An arginine on one strand of the target, flanked by further arginines on a neighbouring helix, gave this site a strongly basic character. The target was a winged helix-turn-helix transcriptional regulator from Hyphomicrobiales, possibly a single domain of it, and the binder was a 112-residue nanobody, numbered sequentially along its chain. Every structure and every effect on binding described here was computed, and none was measured.

Target sequence: MDCVFKAISDPTRRHLLEQLRASAMTVNQMADHLPISRPAVSQHLRALREAQLVTVQNSGTRRVYMFNDAGFRHLQAWIETFSLRQDPGGGTEPVR

Starting nanobody: EVQLVESGGGLVQAGGSLRLSCVASGIILGLTDMAWYRQPPGNERDWVATIDGGRTNYADSVKGRFTVSRDNAKNTLYLQMNSLEPEDTATYYCWDWDGEIWGQGTLVTVSS

Backbone model:
Amino acid sequence: MDCVFKAISDPTRRHLLEQLRASAMTVNQMADHLPISRPAVSQHLRALREAQLVTVQNSGTRRVYMFNDAGFRHLQAWIETFSLRQDPGGGTEPVR
Amino acid sequence: EVQLVESGGGLVQAGGSLRLSCVASGIILGLTDMAWYRQPPGNERDWVATIDGGRTNYADSVKGRFTVSRDNAKNTLYLQMNSLEPEDTATYYCWDWDGEIWGQGTLVTVSS
């Protein structure tokens, strides 16, 4: 998907994904670890959310972002089509 | 710096209408999920409405009477309030979840 490729082409967005893979976080928590403004973090998260790489949950006034692997499903399948290996008898098991 | 400034509150008779405004600076409001909350006198803040992308959702107590909209050119969020009743009396706030920022609020008083 072009959306996923654009989303992960930015090093800041890749870093945010790594943070969110480790734990769910608010924008303020993510911004505390970065040399960019809170509104800039929000715009990065919007792009990741549109690519289905993050989800958000509101609980009252608290808004927490979480990693979502749904956006990677088609990319992972597409990358696997570039394997130069045929399916050998003891083939590579998928990660998870 | 992110700021939200509400305005448009005032005294109105029951059955009347008001339009509240929330002017944002330091964020792009069209790219930001926003909400309206209200705090009745002596009570906690209650959720009123949300705008999330192009979708709006409303509390049951205001459905059909209140409408959220925005003007991206003016970076302004609106709450159109119709058929107002005394129980709608409250200080109204706009809310930016990502920034965890409230405006200063605008008081709406609905007289019977």

In the starting model, the binder's D33 formed salt bridges with target R46, R49 and the strand arginine, R63. The binder's Y37, W95, W97 and W102 gathered around T61 in a target loop, while its V2 and I27 rested on target P39.

The first candidate, D98W in CDR3, was predicted to destabilize the complex severely. The aspartate had packed against target V27, hydrogen-bonded to S42 and Y65, and paired with R63. Tryptophan cannot replace that charge, which may have mattered here, but no reliable pose emerged to show it.

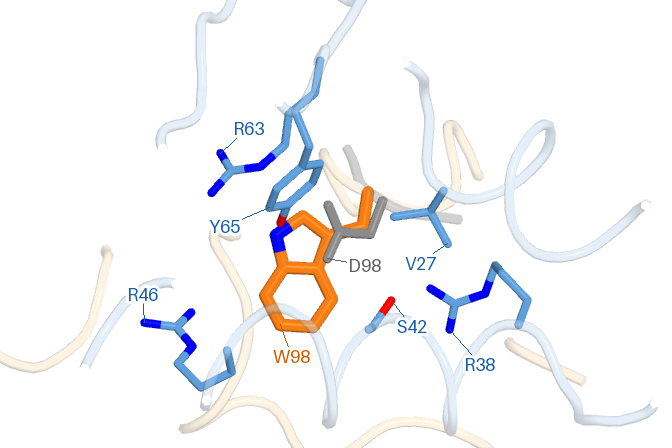
D98W overlaid on the earlier pose, with the old side chain gray, the new one orange, and target residues including S42, R63 and Y65 blue. These views use one predicted model apiece and draw its polar contacts as dashes; some don't hold up in repeat predictions, and the text doesn't count them.

I27W in CDR1 was expected to reduce affinity. Isoleucine had lain against target P39, and the larger ring could not be placed with confidence, perhaps for lack of room.

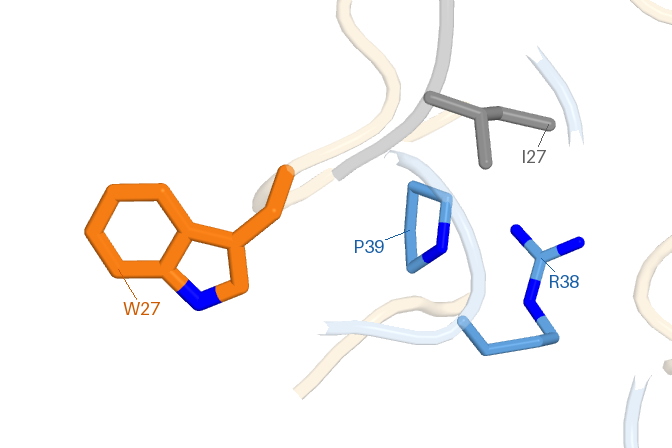
I27W overlaid on the earlier pose, beside target R38 and P39.

For D52E+D98N+E100L, the prediction was a large loss of affinity, with no dependable pose. Binder D52 in CDR2 had paired with target R49, and E100 in CDR3 had hydrogen-bonded to target N28. Removing two acids, including D98, beside a basic surface was a plausible cause, though the substitutions were not separated.

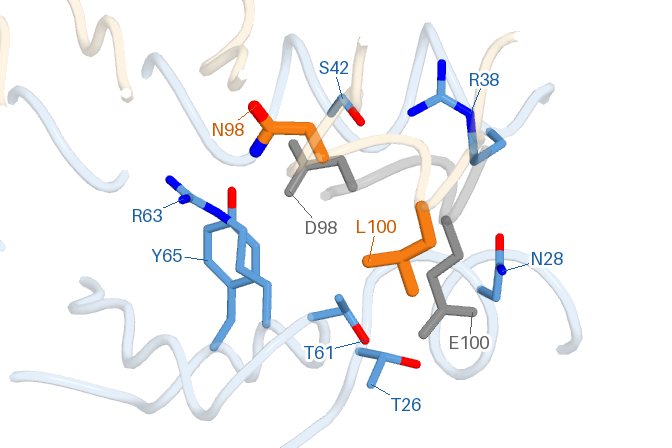
D98N and E100L overlaid on the earlier pose, near target N28, S42, R63 and Y65.

D33Y in CDR1 was predicted to destabilize the complex greatly. A compact carboxylate serving target R46, R49 and R63 became a bulky neutral ring, and the binding mode became uncertain, probably because those salt bridges had anchored it.

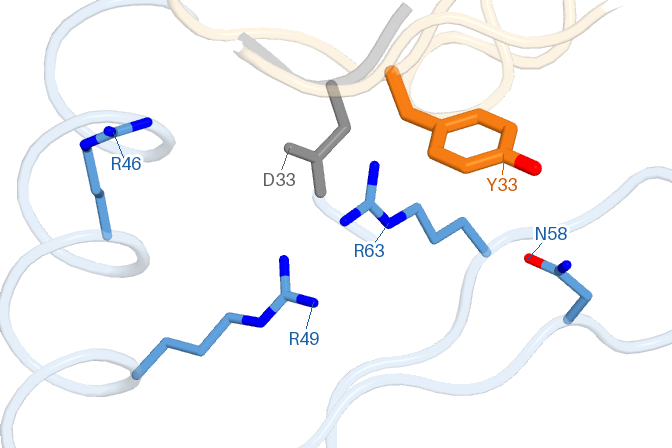
D33Y among target R46, R49 and R63.

With G26Y+I28A+E100H, affinity was expected to fall steeply. The two CDR1 residues had only grazed target P39 and Q43, and E100 had bonded to target N28. These modest contacts did not explain why no convincing pose remained.

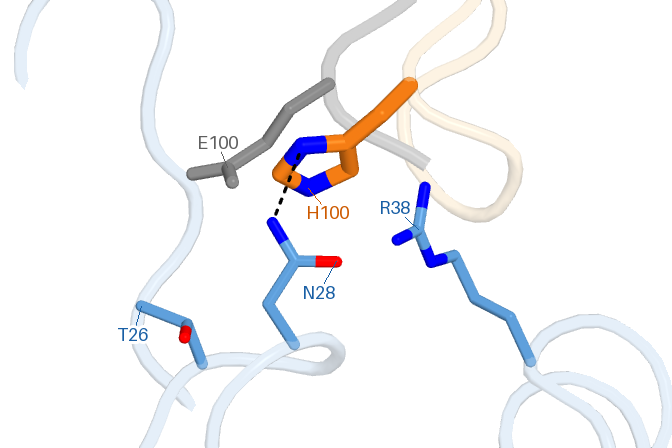
E100H near target T26, N28 and R38.

G53L in CDR2 was predicted to stabilize the complex. Glycine had made no lasting contact, whereas leucine packed on target R46 and R49, whose long aliphatic stems can accommodate a nonpolar neighbour. Binder D52 also gained a salt bridge to target R63, although binder R70 came near the like charge of target R46. This candidate became the best design so far.

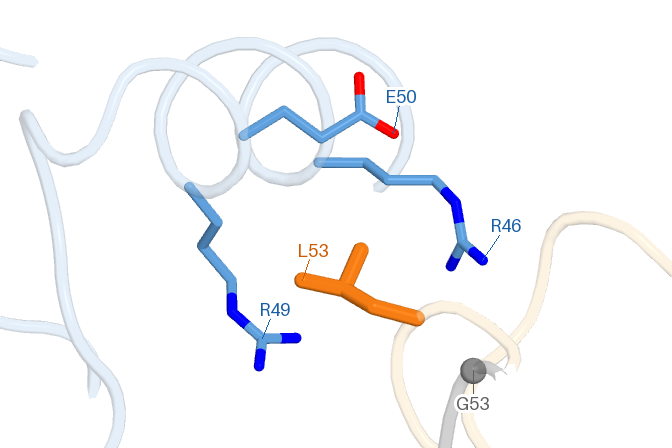
G53L beside target R46, R49 and E50.

On that background, W97F in CDR3 was expected to reduce affinity. The smaller ring kept target T61 and R63 but no longer reached N58. A new hydrogen bond from binder W95 to the target T61 backbone apparently did not compensate, and the tryptophan stayed.

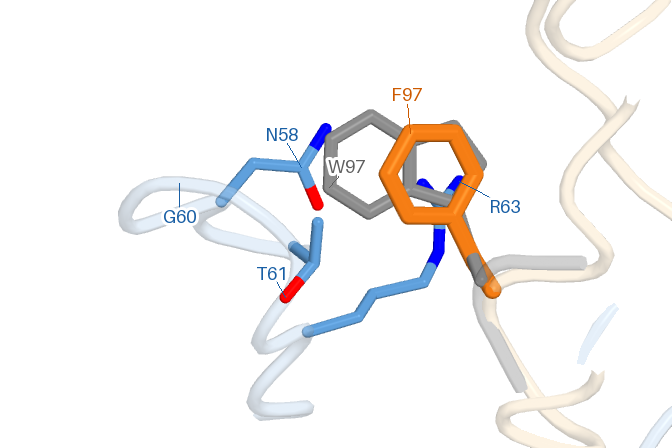
W97F near target N58, G60, T61 and R63.

Marked destabilization was predicted for L31F+D33A+D98E, which gave no trustworthy pose. Binder L31 in CDR1 had packed on target Q43. Alanine removed the charge that had held three target arginines, and glutamate lengthened the acid bonded to target S42 and Y65, so several causes were possible.

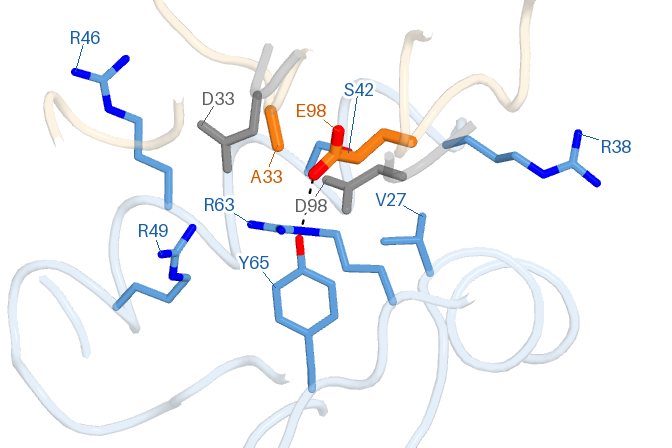
D98E and D33A near target S42, R46, R49, R63 and Y65.

D98W, now alongside L53, was again expected to reduce affinity sharply. The aspartate's bonds to target S42, Y65 and R63 were given up, and the model settled on no alternative arrangement.

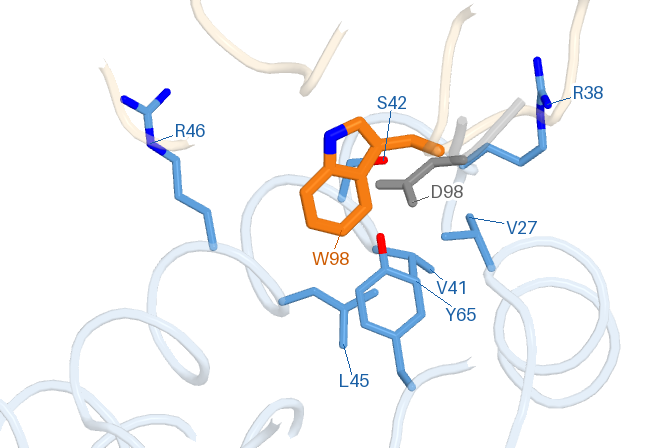
D98W near target V27, R38, S42 and Y65.

An enhancement of affinity was expected from G99N in CDR3. Glycine had merely brushed target N28 and R38, while asparagine made a backbone-mediated hydrogen bond with R38 and packed on P39. These gains seemed to outweigh the loss of two contacts, binder L31 with target Q43 and binder E100 with target N28. The substitution was carried forward.

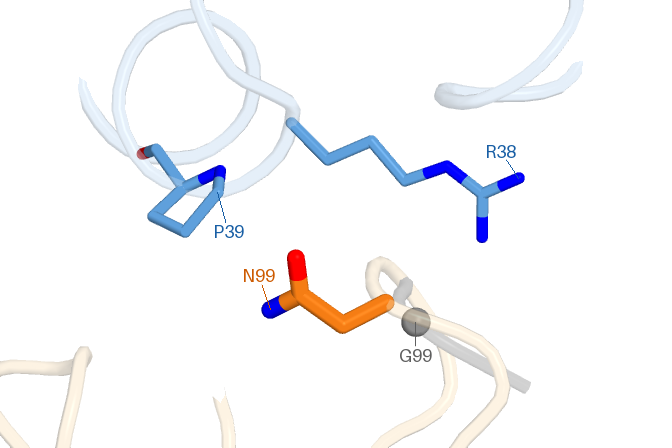
G99N beside target R38 and P39.

R55W+W97F+D98W was predicted to stabilize the complex and became the best design so far. In CDR2, an arginine with no steady contact gave way to a tryptophan lying on target R46, R49 and E50; an indole suits arginine through both stacking and cation–π attraction. The pose shifted. Binder F97 gave up the tryptophan's bond to the target G60 backbone but packed on N58, T61, R62 and R63. Binder W98 traded the aspartate's polar network for packing on target V27, R38, P39 and S42, with backbone-mediated bonds to N28 and R38.

Elsewhere, binder L31 moved from target R46 to P39, which binder I27 left. Binder D33 bonded to target Y65, and binder T50 to target N58. Since W97F and D98W had each fared poorly alone, their value probably depended on the new pose, though no single substitution could be credited.

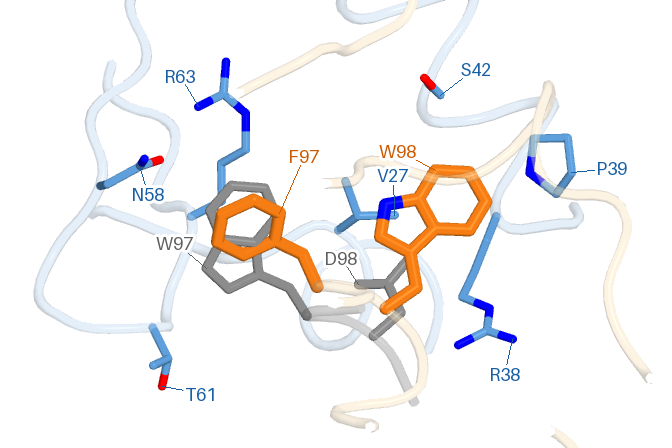
D98W and W97F, with the old binder overlaid on the new pose, near target V27, R38, P39, T61 and R63.

The double reversion L53G+W98D was predicted to weaken binding drastically. It removed the leucine's packing on target Q43 and R46 together with the tryptophan's contacts around R38 and P39. No clear pose survived, suggesting that the shifted arrangement relied on one or both side chains.

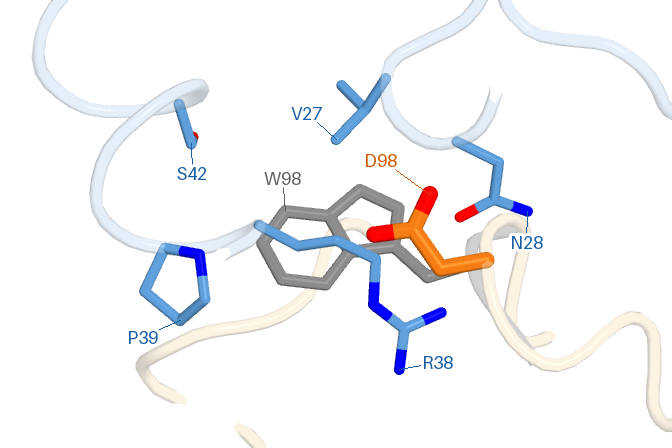
W98D overlaid on the earlier pose, near target V27, N28, R38, P39 and S42.

Lower affinity was expected for T50Q+W55Y, both in CDR2. Glutamine kept the bond to target N58 but lost the packing on R63, and tyrosine covered only R49 where tryptophan had also spanned R46 and E50. The contacts of binder D33 with target Y65 and binder F97 with target N58 disappeared too. Thinner coverage was the likely cost.

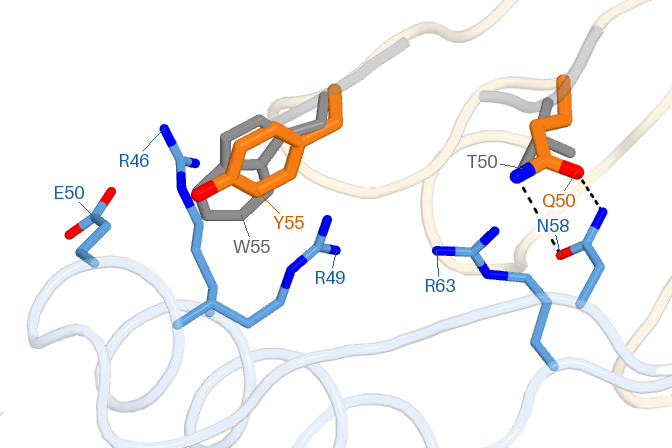
W55Y and T50Q near target R46, R49, E50, N58 and R63.

N99R was predicted to destabilize the complex. Asparagine had hydrogen-bonded to target R38, whereas arginine brought a second positive charge close to it and presumably repelled it.

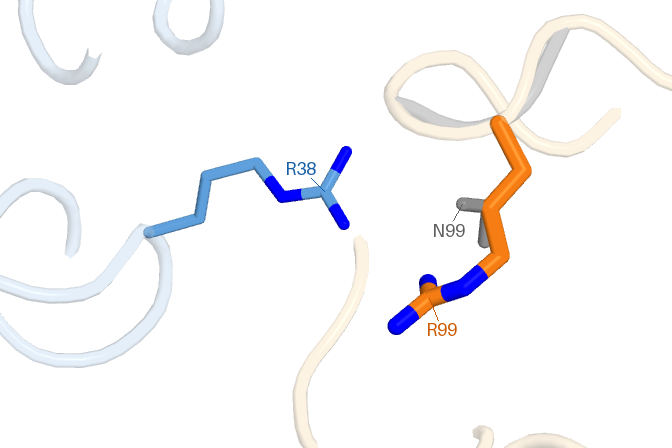
N99R beside target R38.

N57Q+F97S+W98R was expected to reduce affinity substantially, and its pose could not be resolved. Binder N57 in CDR2 had scarcely reached target R63, so the likelier causes were the removal of two well-packed CDR3 rings and the new positive charge near target R38.

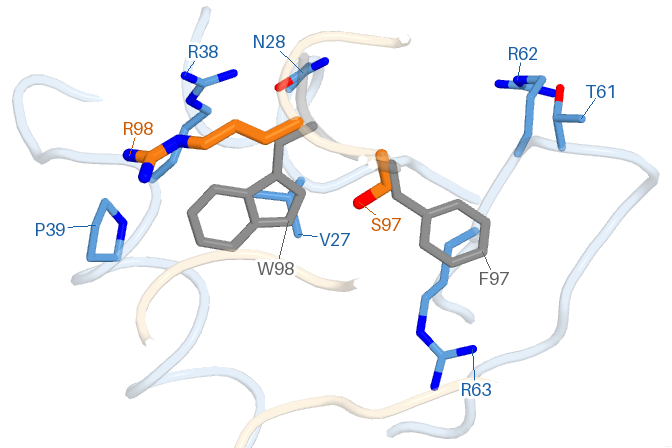
W98R and F97S overlaid on the earlier pose, near target V27, R38, P39, T61 and R63.

For L31S+D33E+D52L, the model predicted strong destabilization. Binder S31 still touched target P39, and E33 kept the bond to target Y65 while adding a salt bridge to R63. Binder L52, however, exchanged salt bridges with target R49 and R63 for packing on S42. Binder W47 and N57 gained contacts, but T50 and F97 lost target N58, and N99 lost target R38. Losing the acid at 52 may have unsettled the interface, although it was not tested alone.

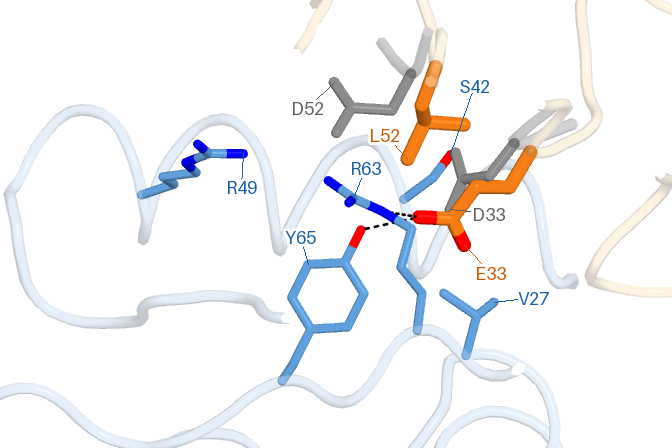
D33E and D52L near target S42, R49, R63 and Y65.

L53Y was expected to reduce affinity. Tyrosine packed on and hydrogen-bonded to target R46, but the leucine's contact with target Q43 went, as did the bond from binder D33 to target Y65. The longer, rigid ring seemed to fit this stretch of helix less well.

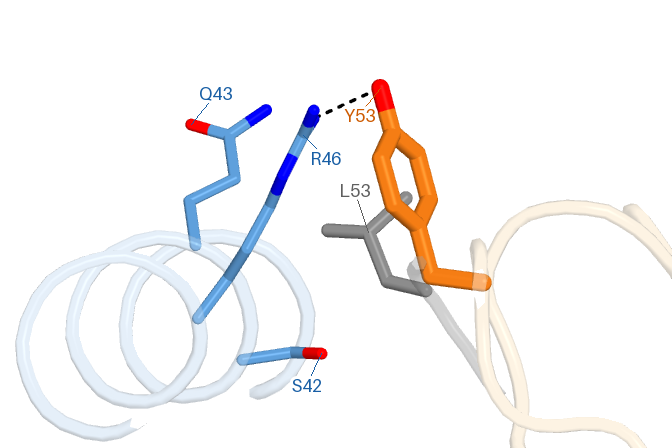
L53Y beside target S42, Q43 and R46.

N57E+E100Y was predicted to stabilize the complex and was kept. Glutamate turned a marginal contact into salt bridges with target R49 and R63. At binder position 100, where the acid no longer had a steady partner, tyrosine hydrogen-bonded to target N28 and packed on R62. Either substitution, or both, could have supplied the gain.

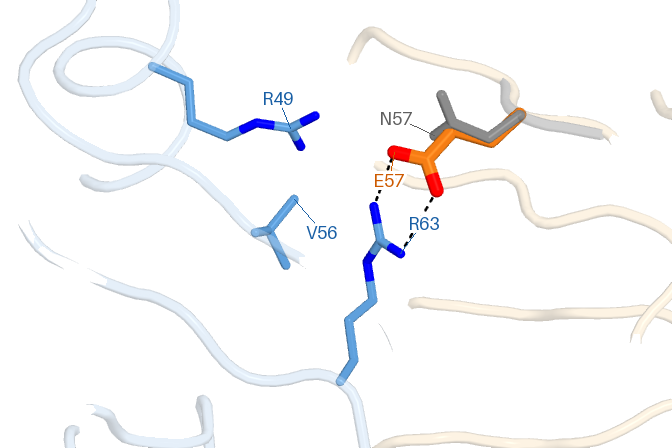
N57E near target R49, V56 and R63.

That candidate was the best overall, carrying G53L+R55W+N57E+W97F+D98W+G99N+E100Y. It had a confidently modelled interface and was expected to have far higher affinity than the starting nanobody.

Final nanobody: EVQLVESGGGLVQAGGSLRLSCVASGIILGLTDMAWYRQPPGNERDWVATIDLGWTEYADSVKGRFTVSRDNAKNTLYLQMNSLEPEDTATYYCWDFWNYIWGQGTLVTVSS

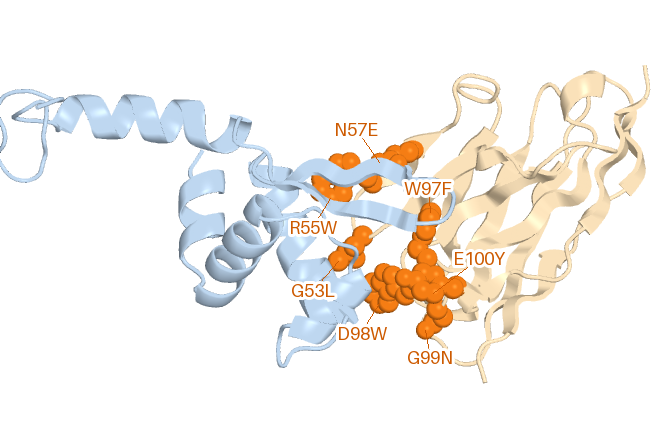
The final complex, with the target pale blue, the binder pale orange and side chains that differ from the start as orange spheres.

For this target, the predictions favored meeting arginines with both charge and packing. Acids at binder positions 52 and 57 paired with target R49 and R63, while D33 lay against R63 and bonded to Y65. Leucine at 53 and tryptophan at 55 covered the target helix from Q43 to E50. The binder's aromatic Y37, W95, F97 and W102 enclosed target T61, and its W98, neutral polar N99 and Y100 engaged the region around target N28, R38 and P39.

The predictions disfavored a positive charge facing target R38, neutral replacements for the acids at binder positions 33 and 52, tyrosine at 53, and combinations that shrank the rings at 55, 97 or 98. Positions 97 and 98 depended on context: the starting pose preferred tryptophan and aspartate, while phenylalanine and tryptophan were favored only when introduced together with W55, in the shifted pose.